Substitutions in a minibinder against a Spo0A domain protein

The target is the sporulation initiation factor Spo0A C-terminal domain-containing protein from Lachnospiraceae.

Target sequence, possibly one domain of the protein: MNPEKKQKIEKNLRIIAKREGITPEEVKSEIGRAVSYAMKSSDPKVQHFWNSFPCEGDSPTVEEVIAYLAEKLSKEIW

Starting binder: SNLRNLFKVLQKKNPGFSAKDFEIYVIERAFYFLEKAAILLIKEEYEEEEVEKIKKKIKEELEELKNIFLEEIKKKN

Predicted complex (target, then binder):
């Protein structure tokens, strides 16, 4: 993932955390639960959606999910 | 681990708060933060007119995914 985009996402997570009165690590943990739940789903639509995300590991990181979600859906606004 | 502590706090504040209620709460918060993070990113990368269209698409797709998970939770009784 582009290092500048990663830094931007990390900054935005700090902004969200400050507004919610929690830590950035806690915000990331909360988002990661959606990813973990998606990885466990047997629903074909959920599996198809998540299988479209590129990742280097066994599962995408929170930053990767945010970046690729924004990119994927930005191409679908036609 | 940290989830068990949060669950106990919420049960203390809300008599009758079940494990299913907590699972729903966790999923709703997860999608809440995911949506906010995705929207902040597109606001930095796209023009205002495009942002509104992408924002609408993000909300629609995440709501659809969230509802699938919520239905799976509700059926697990």
């Amino acid at each position: 993932m582009n290092p500048e985009k990663k830094q931007k996402i990390e900054k935005n997570l700090r902004i969200i955390a400050k507004r919610e009165g929690i830590t950035p690590e806690e915000v990331k943990s909360e988002i990661g639960r959606a990813v973990s739940y998606a990885m466990k789903s047997s629903d074909p639509k959920v599996q198809h959606f998540w299988n479209s995300f590129p990742c280097e590991g066994d599962s995408p990181t929170v930053e990767e999910v945010i970046a690729y979600l924004a990119e994927k859906l930005s191409k679908e606004i036609w | 681990s940290n989830l068990r502590n949060l669950f106990k706090v919420l049960q203390k504040k809300n008599p009758g708060f079940s494990a299913k209620d907590f699972e729903i709460y966790v999923i709703e918060r997860a999608f809440y933060f995911l949506e906010k993070a995705a929207i902040l990113l597109i606001k930095e990368e796209y023009e205002e007119e495009e942002v509104e269209k992408i924002k609408k698409k993000i909300k629609e797709e995440l709501e659809e995914l969230k509802n699938i998970f919520l239905e799976e939770i509700k059926k697990k009784n």

All structures and binding effects described here come from computation, not measurement.

Q: Binder Glu44 forms a salt bridge with target Lys11 and a hydrogen bond with Asn12, while binder Glu61 rests on target Leu73 near the like-charged Glu76. Should I prioritize Glu44→Phe with Glu61→Trp?

A: No, predicted binding falls sharply, so the starting design remains the current lead. Trp61 packs against target Phe49, Leu69 and Leu73, but Phe44 finds no steady partner. The added packing may not repay the lost polar contacts.

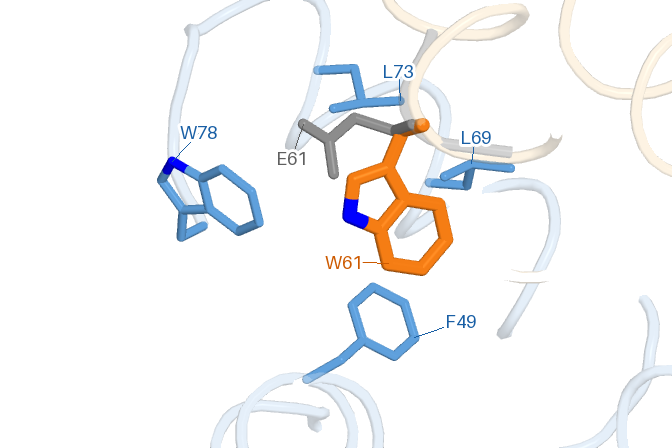
Glu61→Trp, with the old side chain gray, the new one orange, and target Phe49, Leu69, Leu73 and Trp78 blue. In every panel, a dashed line is a polar contact in that particular model; only those that persist from model to model count as bonds in the text.

Q: Binder Ala30 touches target Ala34, Leu40 target Asn12 and Ile16, and Ile42 target Ala70, while Glu64 pairs with target Lys45. Do Ala30→Tyr, Leu40→Trp, Ile42→Ala and Glu64→Asp push affinity up or down?

A: Far down, by prediction. No reliable complex emerges, so crowding by tyrosine in alanine's small space is only a guess.

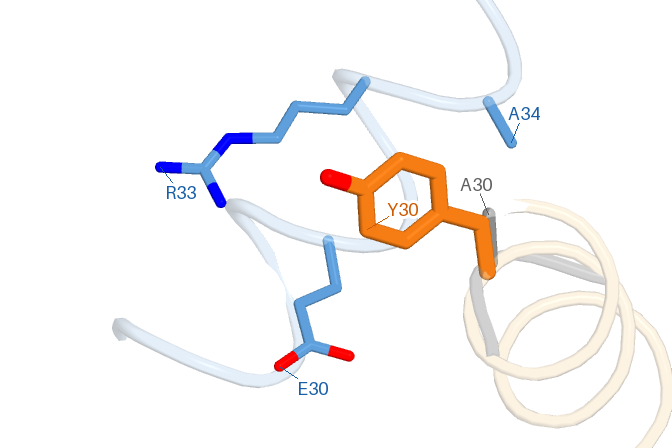
Ala30→Tyr beside target Glu30, Arg33 and Ala34.

Q: Binder Ala30 sits against target Ala34, and Lys76 grazes target Tyr37. What consequence do Ala30→Val and Lys76→Thr have?

A: Modelled binding becomes weaker. Thr76 makes no lasting contact. Val30 reaches target Glu30, Arg33 and Ala34, but binder Val26, Phe31 and Leu34 lose contacts, suggesting that the branched side chain props its helix away.

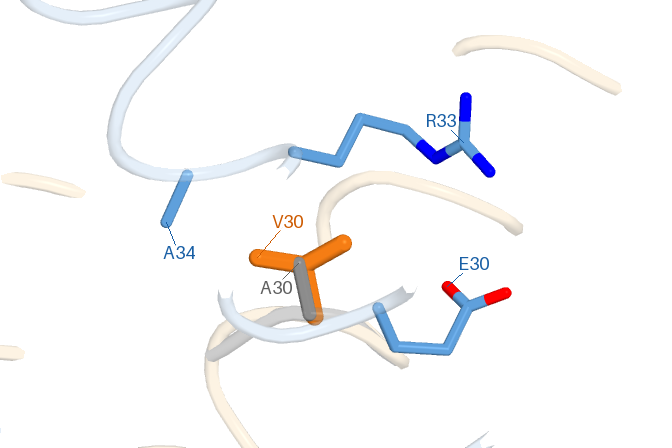
Ala30→Val with target Glu30, Arg33 and Ala34.

Q: Binder Ile54 meets target Ser74 and Ile77, Ile58 and Glu61 meet target Leu73, and Phe69 covers target Tyr37, Ala38 and Val46. Which word describes the effect of Ile54→Met, Ile58→Pro, Glu61→Ser and Phe69→Trp?

A: Decline, predicted to be large. Met54 loses target Ile77, Ser61 hydrogen-bonds to target Glu76, and Trp69 shifts toward target Phe49 and Trp50. Pro58 still touches target Leu73, but proline disrupts helical hydrogen bonding, making it a plausible suspect.

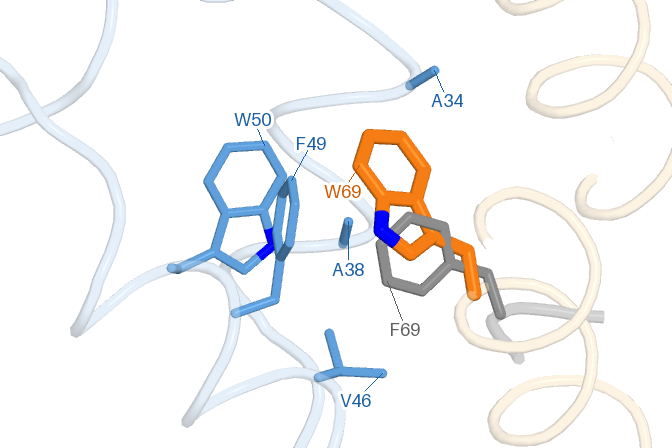
Phe69→Trp near target Ala38, Phe49 and Trp50, with the old binder laid onto the new pose.

Q: Binder Leu3 touches target Arg33, and Lys57 lies on target Leu73 while pairing with Glu76. Is Leu3→Trp with Lys57→Tyr worth prioritizing?

A: No, expected binding drops steeply. Trp3 adds contact with target Glu30. Tyr57 lies against target Glu76 and Ile77 but cannot form the salt bridge, which may account for part of the loss.

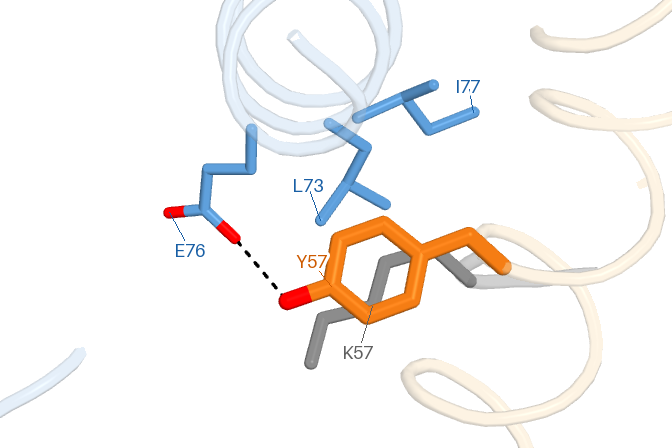
Lys57→Tyr beside target Leu73, Glu76 and Ile77.

Q: Binder Phe33 nestles among target Ile16, Glu20, Ile22, Val27, Glu30 and Ile31, and Leu40 touches target Asn12 and Ile16. Which way do Phe33→Val and Leu40→Tyr move affinity?

A: Down, in the model. Tyr40 adds target Ile15 and a hydrogen bond to Arg19, but Val33 retains only target Glu30 and Ile31. Valine probably underfills this largely hydrophobic pocket.

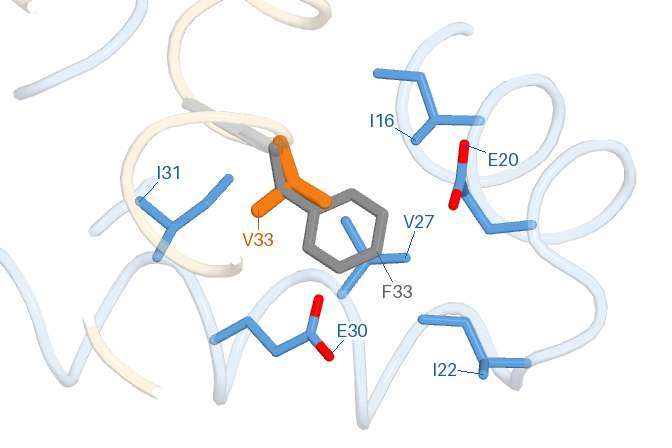
Phe33→Val among target Ile16, Glu20, Ile22, Val27, Glu30 and Ile31.

Q: Binder Ile27, Ala30 and Ile42 touch target Tyr37, Ala34 and Ala70 respectively, and Lys57 pairs with target Glu76. What follows from Ile27→Lys, Ala30→Leu, Ile42→Lys and Lys57→Glu?

A: Predicted binding becomes much weaker, and the binder cannot be placed with confidence. Charges on nonpolar patches, bulk at position 30 and repulsion from target Glu76 could all contribute.

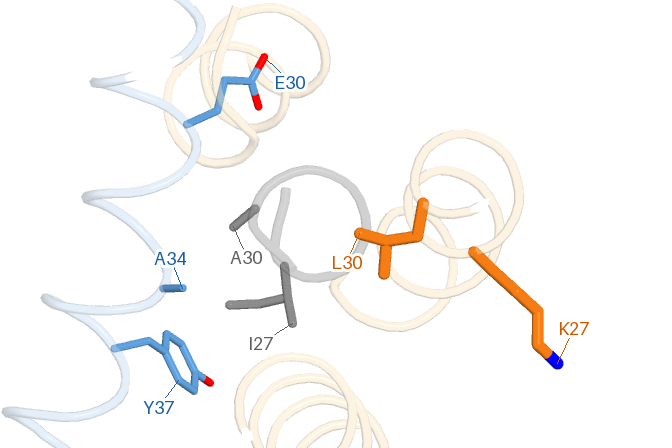
Ala30→Leu and Ile27→Lys laid onto the earlier design's pose, near target Glu30, Ala34 and Tyr37.

Q: Binder Phe33 fills the pocket around target Val27, Ile54 meets target Ser74 and Ile77, Glu64 pairs with target Lys45, and Ile68 touches target Asp43 and Val46. What comes of Phe33→Tyr, Ile54→Met, Glu64→Gln and Ile68→Leu?

A: Decline, and a steep one as computed. Tyr33 keeps the pocket contacts and Leu68 meets target Lys45 and Val46. Gln64 forfeits the salt bridge and Met54 loses target Ile77, either of which may matter.

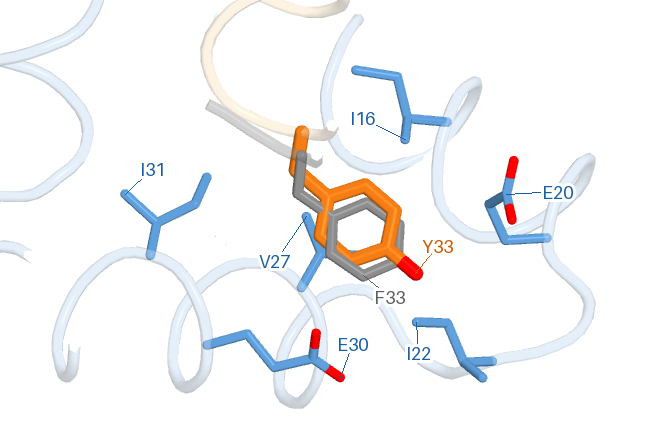
Phe33→Tyr among target Ile16, Glu20, Ile22, Val27, Glu30 and Ile31.

Q: Binder Leu3 touches target Arg33, Tyr32 hydrogen-bonds to target Glu20, and Ile54 meets target Ser74 and Ile77, the latter just brushed by binder Glu50. Should I prioritize Leu3→Phe, Tyr32→Phe, Glu50→Leu and Ile54→Met?

A: No, predicted binding falls. Phe3 adds target Glu30, Leu50 meets target Ile77 and Trp78, and Met54 keeps its partners. Losing both the tyrosine hydrogen bond and binder Lys57's salt bridge may outweigh the extra packing.

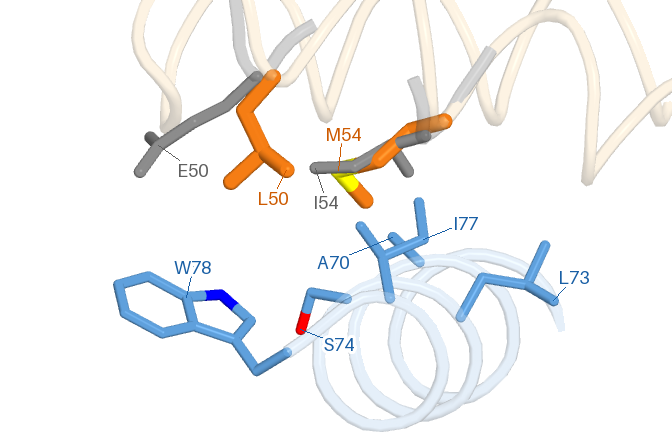
Ile54→Met and Glu50→Leu near target Ser74, Ile77 and Trp78.

Q: Binder Glu23 hydrogen-bonds to target Tyr37, and Ile42 rests on target Ala70. Would Glu23→Gly with Ile42→Tyr send affinity up or down?

A: Sharply down, the prediction says, with no dependable bound structure. Glycine may loosen the helix, or tyrosine may be too large for its site.

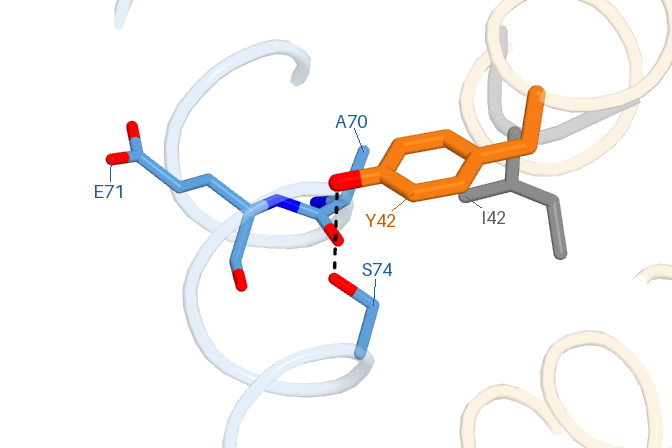
Ile42→Tyr beside target Ala70, Glu71 and Ser74.

Q: With binder Ile42 on target Ala70 and Phe69 on target Tyr37, Ala38 and Val46, what do Ile42→Glu and Phe69→Met do to binding?

A: It is predicted to weaken. Glu42 still touches target Ala70, while Met69 loses target Val46. A charge against a methyl group is probably unfavorable, though the two effects cannot be separated.

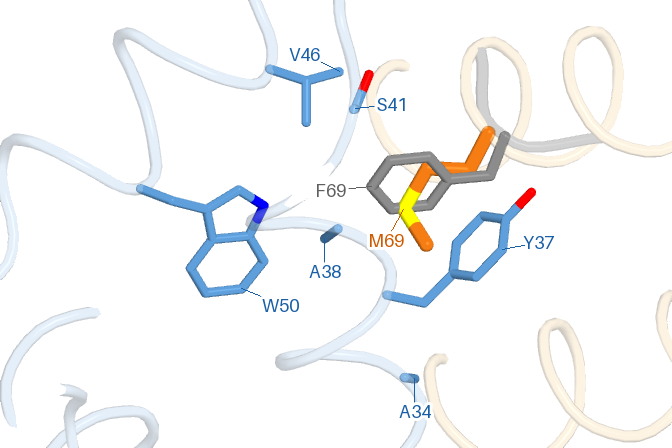
Phe69→Met near target Tyr37, Ala38 and Val46.

Q: Binder Arg29 and Glu64 form salt bridges with target Glu30 and Lys45 respectively, Tyr46 hydrogen-bonds to target Ser74, and Leu62 touches target Leu69. What word sums up Arg29→Gly, Tyr46→Leu, Leu62→Tyr and Glu64→Arg?

A: Decline, a large one in the model. No trustworthy complex shows why, but these substitutions remove complementary polar groups and could set arginine against a target lysine.

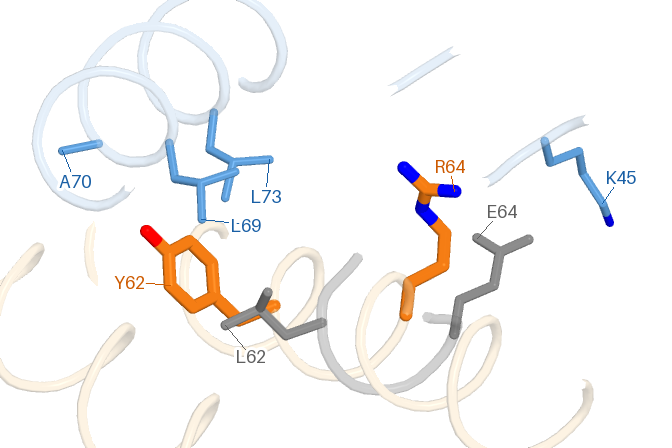
Leu62→Tyr and Glu64→Arg with target Lys45, Leu69, Ala70 and Leu73.

Q: Binder Leu34 lies against target Ile31 and Leu69, and Ile68 against target Asp43 and Val46. Does Leu34→Ile with Ile68→Tyr deserve priority?

A: No, computed binding falls. Ile34 keeps only target Ile31, and Tyr68 trades its partners for target Lys45. Shape seems to matter at these sites, beyond hydrophobicity alone.

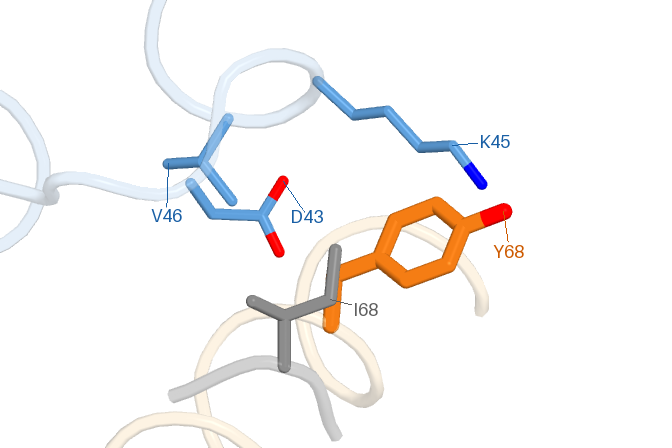
Ile68→Tyr beside target Asp43, Lys45 and Val46.

Q: Binder Leu34 contacts target Ile31 and Leu69, and Phe69 contacts target Tyr37, Ala38 and Val46. Do Leu34→Arg and Phe69→Leu raise or lower affinity?

A: They greatly lower predicted affinity. Arg34 lies against target Val65 and Leu69, and the binder's new Leu69 keeps target Tyr37 and Ala38. Burying an unpaired charge among hydrophobic residues is the likely cost.

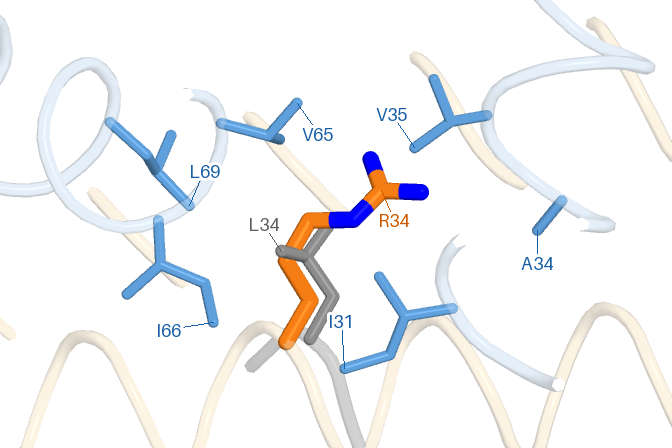
Leu34→Arg among target Ile31, Val65, Ile66 and Leu69.

Q: Binder Ile42 touches target Ala70, and Leu65 touches target Val46 and Phe49. What consequence do Ile42→Val and Leu65→Gln have?

A: Predicted binding becomes stronger, and both substitutions enter the current lead. Val42 keeps target Ala70, while Gln65 stays on target Phe49 and hydrogen-bonds to Trp50. Binder Phe31, Leu34 and Leu62 now reach that tryptophan too. Glutamine plausibly satisfies the ring's NH group, though valine may share the credit.

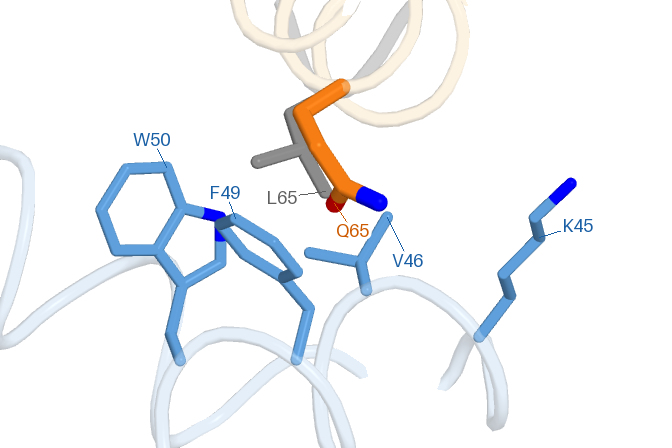
Leu65→Gln with target Lys45, Val46, Phe49 and Trp50.

Q: In the current lead, Leu34 and Leu62 both touch target Trp50 and Leu69, Glu61 meets target Phe49 and Leu73, and Ile73 meets target Tyr37. Which word fits Leu34→Ala, Glu61→Asp, Leu62→Met and Ile73→Phe?

A: Decline, predicted to be severe, so none is kept. Ala34 hardly reaches the target, Asp61 loses target Phe49, Met62 loses target Trp50, and Phe73 has no stable partner. The hydrophobic center is probably left underpacked.

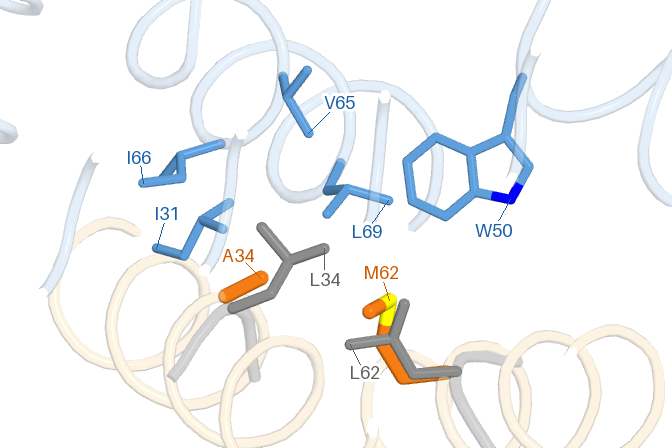
Leu34→Ala and Leu62→Met near target Ile31, Trp50, Val65 and Leu69.

Q: Binder Asn2 skims target Glu26, Glu44 engages target Lys11 and Asn12, Glu45 pairs with target Lys5 and Lys8, and Phe69 covers target Tyr37, Ala38, Ser41 and Val46. Should I prioritize Asn2→Tyr, Glu44→Gln, Glu45→Asp and Phe69→Leu?

A: Yes, expected binding rises, and all four join the current lead. Tyr2 lies across target Glu26, Ser29 and Glu30, hydrogen-bonding to the last. Gln44 keeps target Asn12, Asp45 keeps target Lys8, and binder Leu69 loses only target Ser41. Tyrosine's added contacts may outweigh the lost salt bridges, although this step does not isolate it.

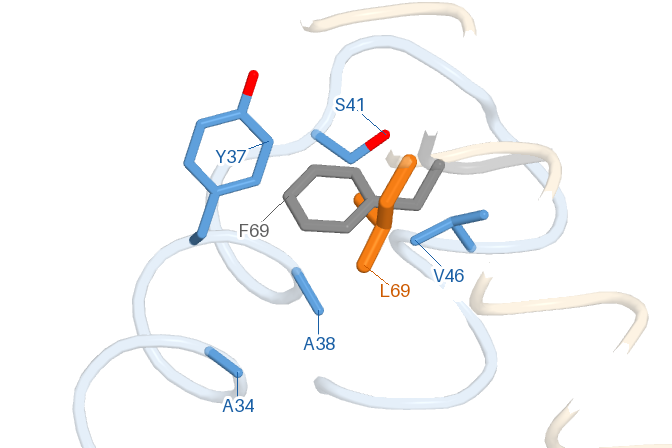
Phe69→Leu near target Tyr37, Ala38, Ser41 and Val46.

Q: Binder Leu3 rests on target Arg33, and Leu62 on target Trp50 and Leu69. Do Leu3→Gln and Leu62→Tyr push affinity up or down?

A: Far down, as modelled, so the current lead stands. Gln3 hydrogen-bonds to target Glu30, but Tyr62 loses target Trp50, and binder Glu23 loses its salt bridge to target Arg33. Both patches may be disturbed.

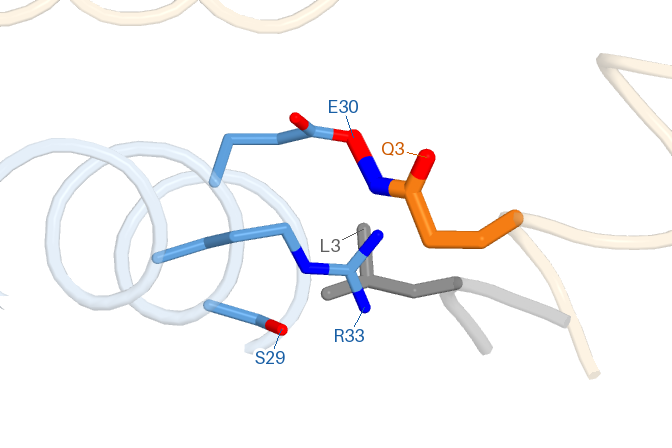
Leu3→Gln beside target Ser29, Glu30 and Arg33.

The best design carries Asn2→Tyr, Ile42→Val, Glu44→Gln, Glu45→Asp, Leu65→Gln and Phe69→Leu. It is predicted to bind far better than the start, with a confidently modelled interface.

Final binder: SYLRNLFKVLQKKNPGFSAKDFEIYVIERAFYFLEKAAILLVKQDYEEEEVEKIKKKIKEELEEQKNILLEEIKKKN

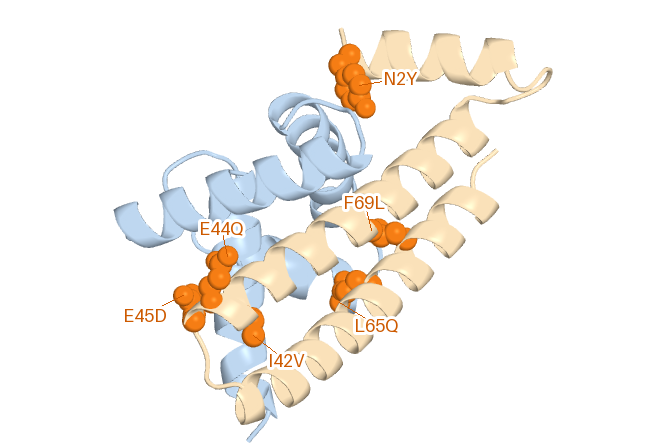
The final complex, with the target pale blue, the binder pale orange and the substituted side chains as orange spheres.

The predictions favor a hydrophobic center built from the binder's second and third helices. Phe33 fills the pocket by target Ile16, Val27 and Ile31, while binder Phe31, Leu34 and Leu62 surround target Trp50 and Gln65 hydrogen-bonds to it. They also favor a small residue at binder position 30, a compact nonpolar one at 42, and aliphatic side chains at 54, 58, 68, 69 and 73.

Around that center, the favored design pairs binder Tyr2 and Arg29 with target Glu30, Gln44 with target Asn12, Asp45 with target Lys8, Tyr46 with target Ser74, Lys57 with target Glu76, and Glu64 with target Lys45. The predictions discourage charges at binder positions 34 and 42, shrinking 33 or 34, tyrosine at 42 or 62, and proline or glycine within the helices. Because every step combines substitutions, these preferences for individual positions remain inferences.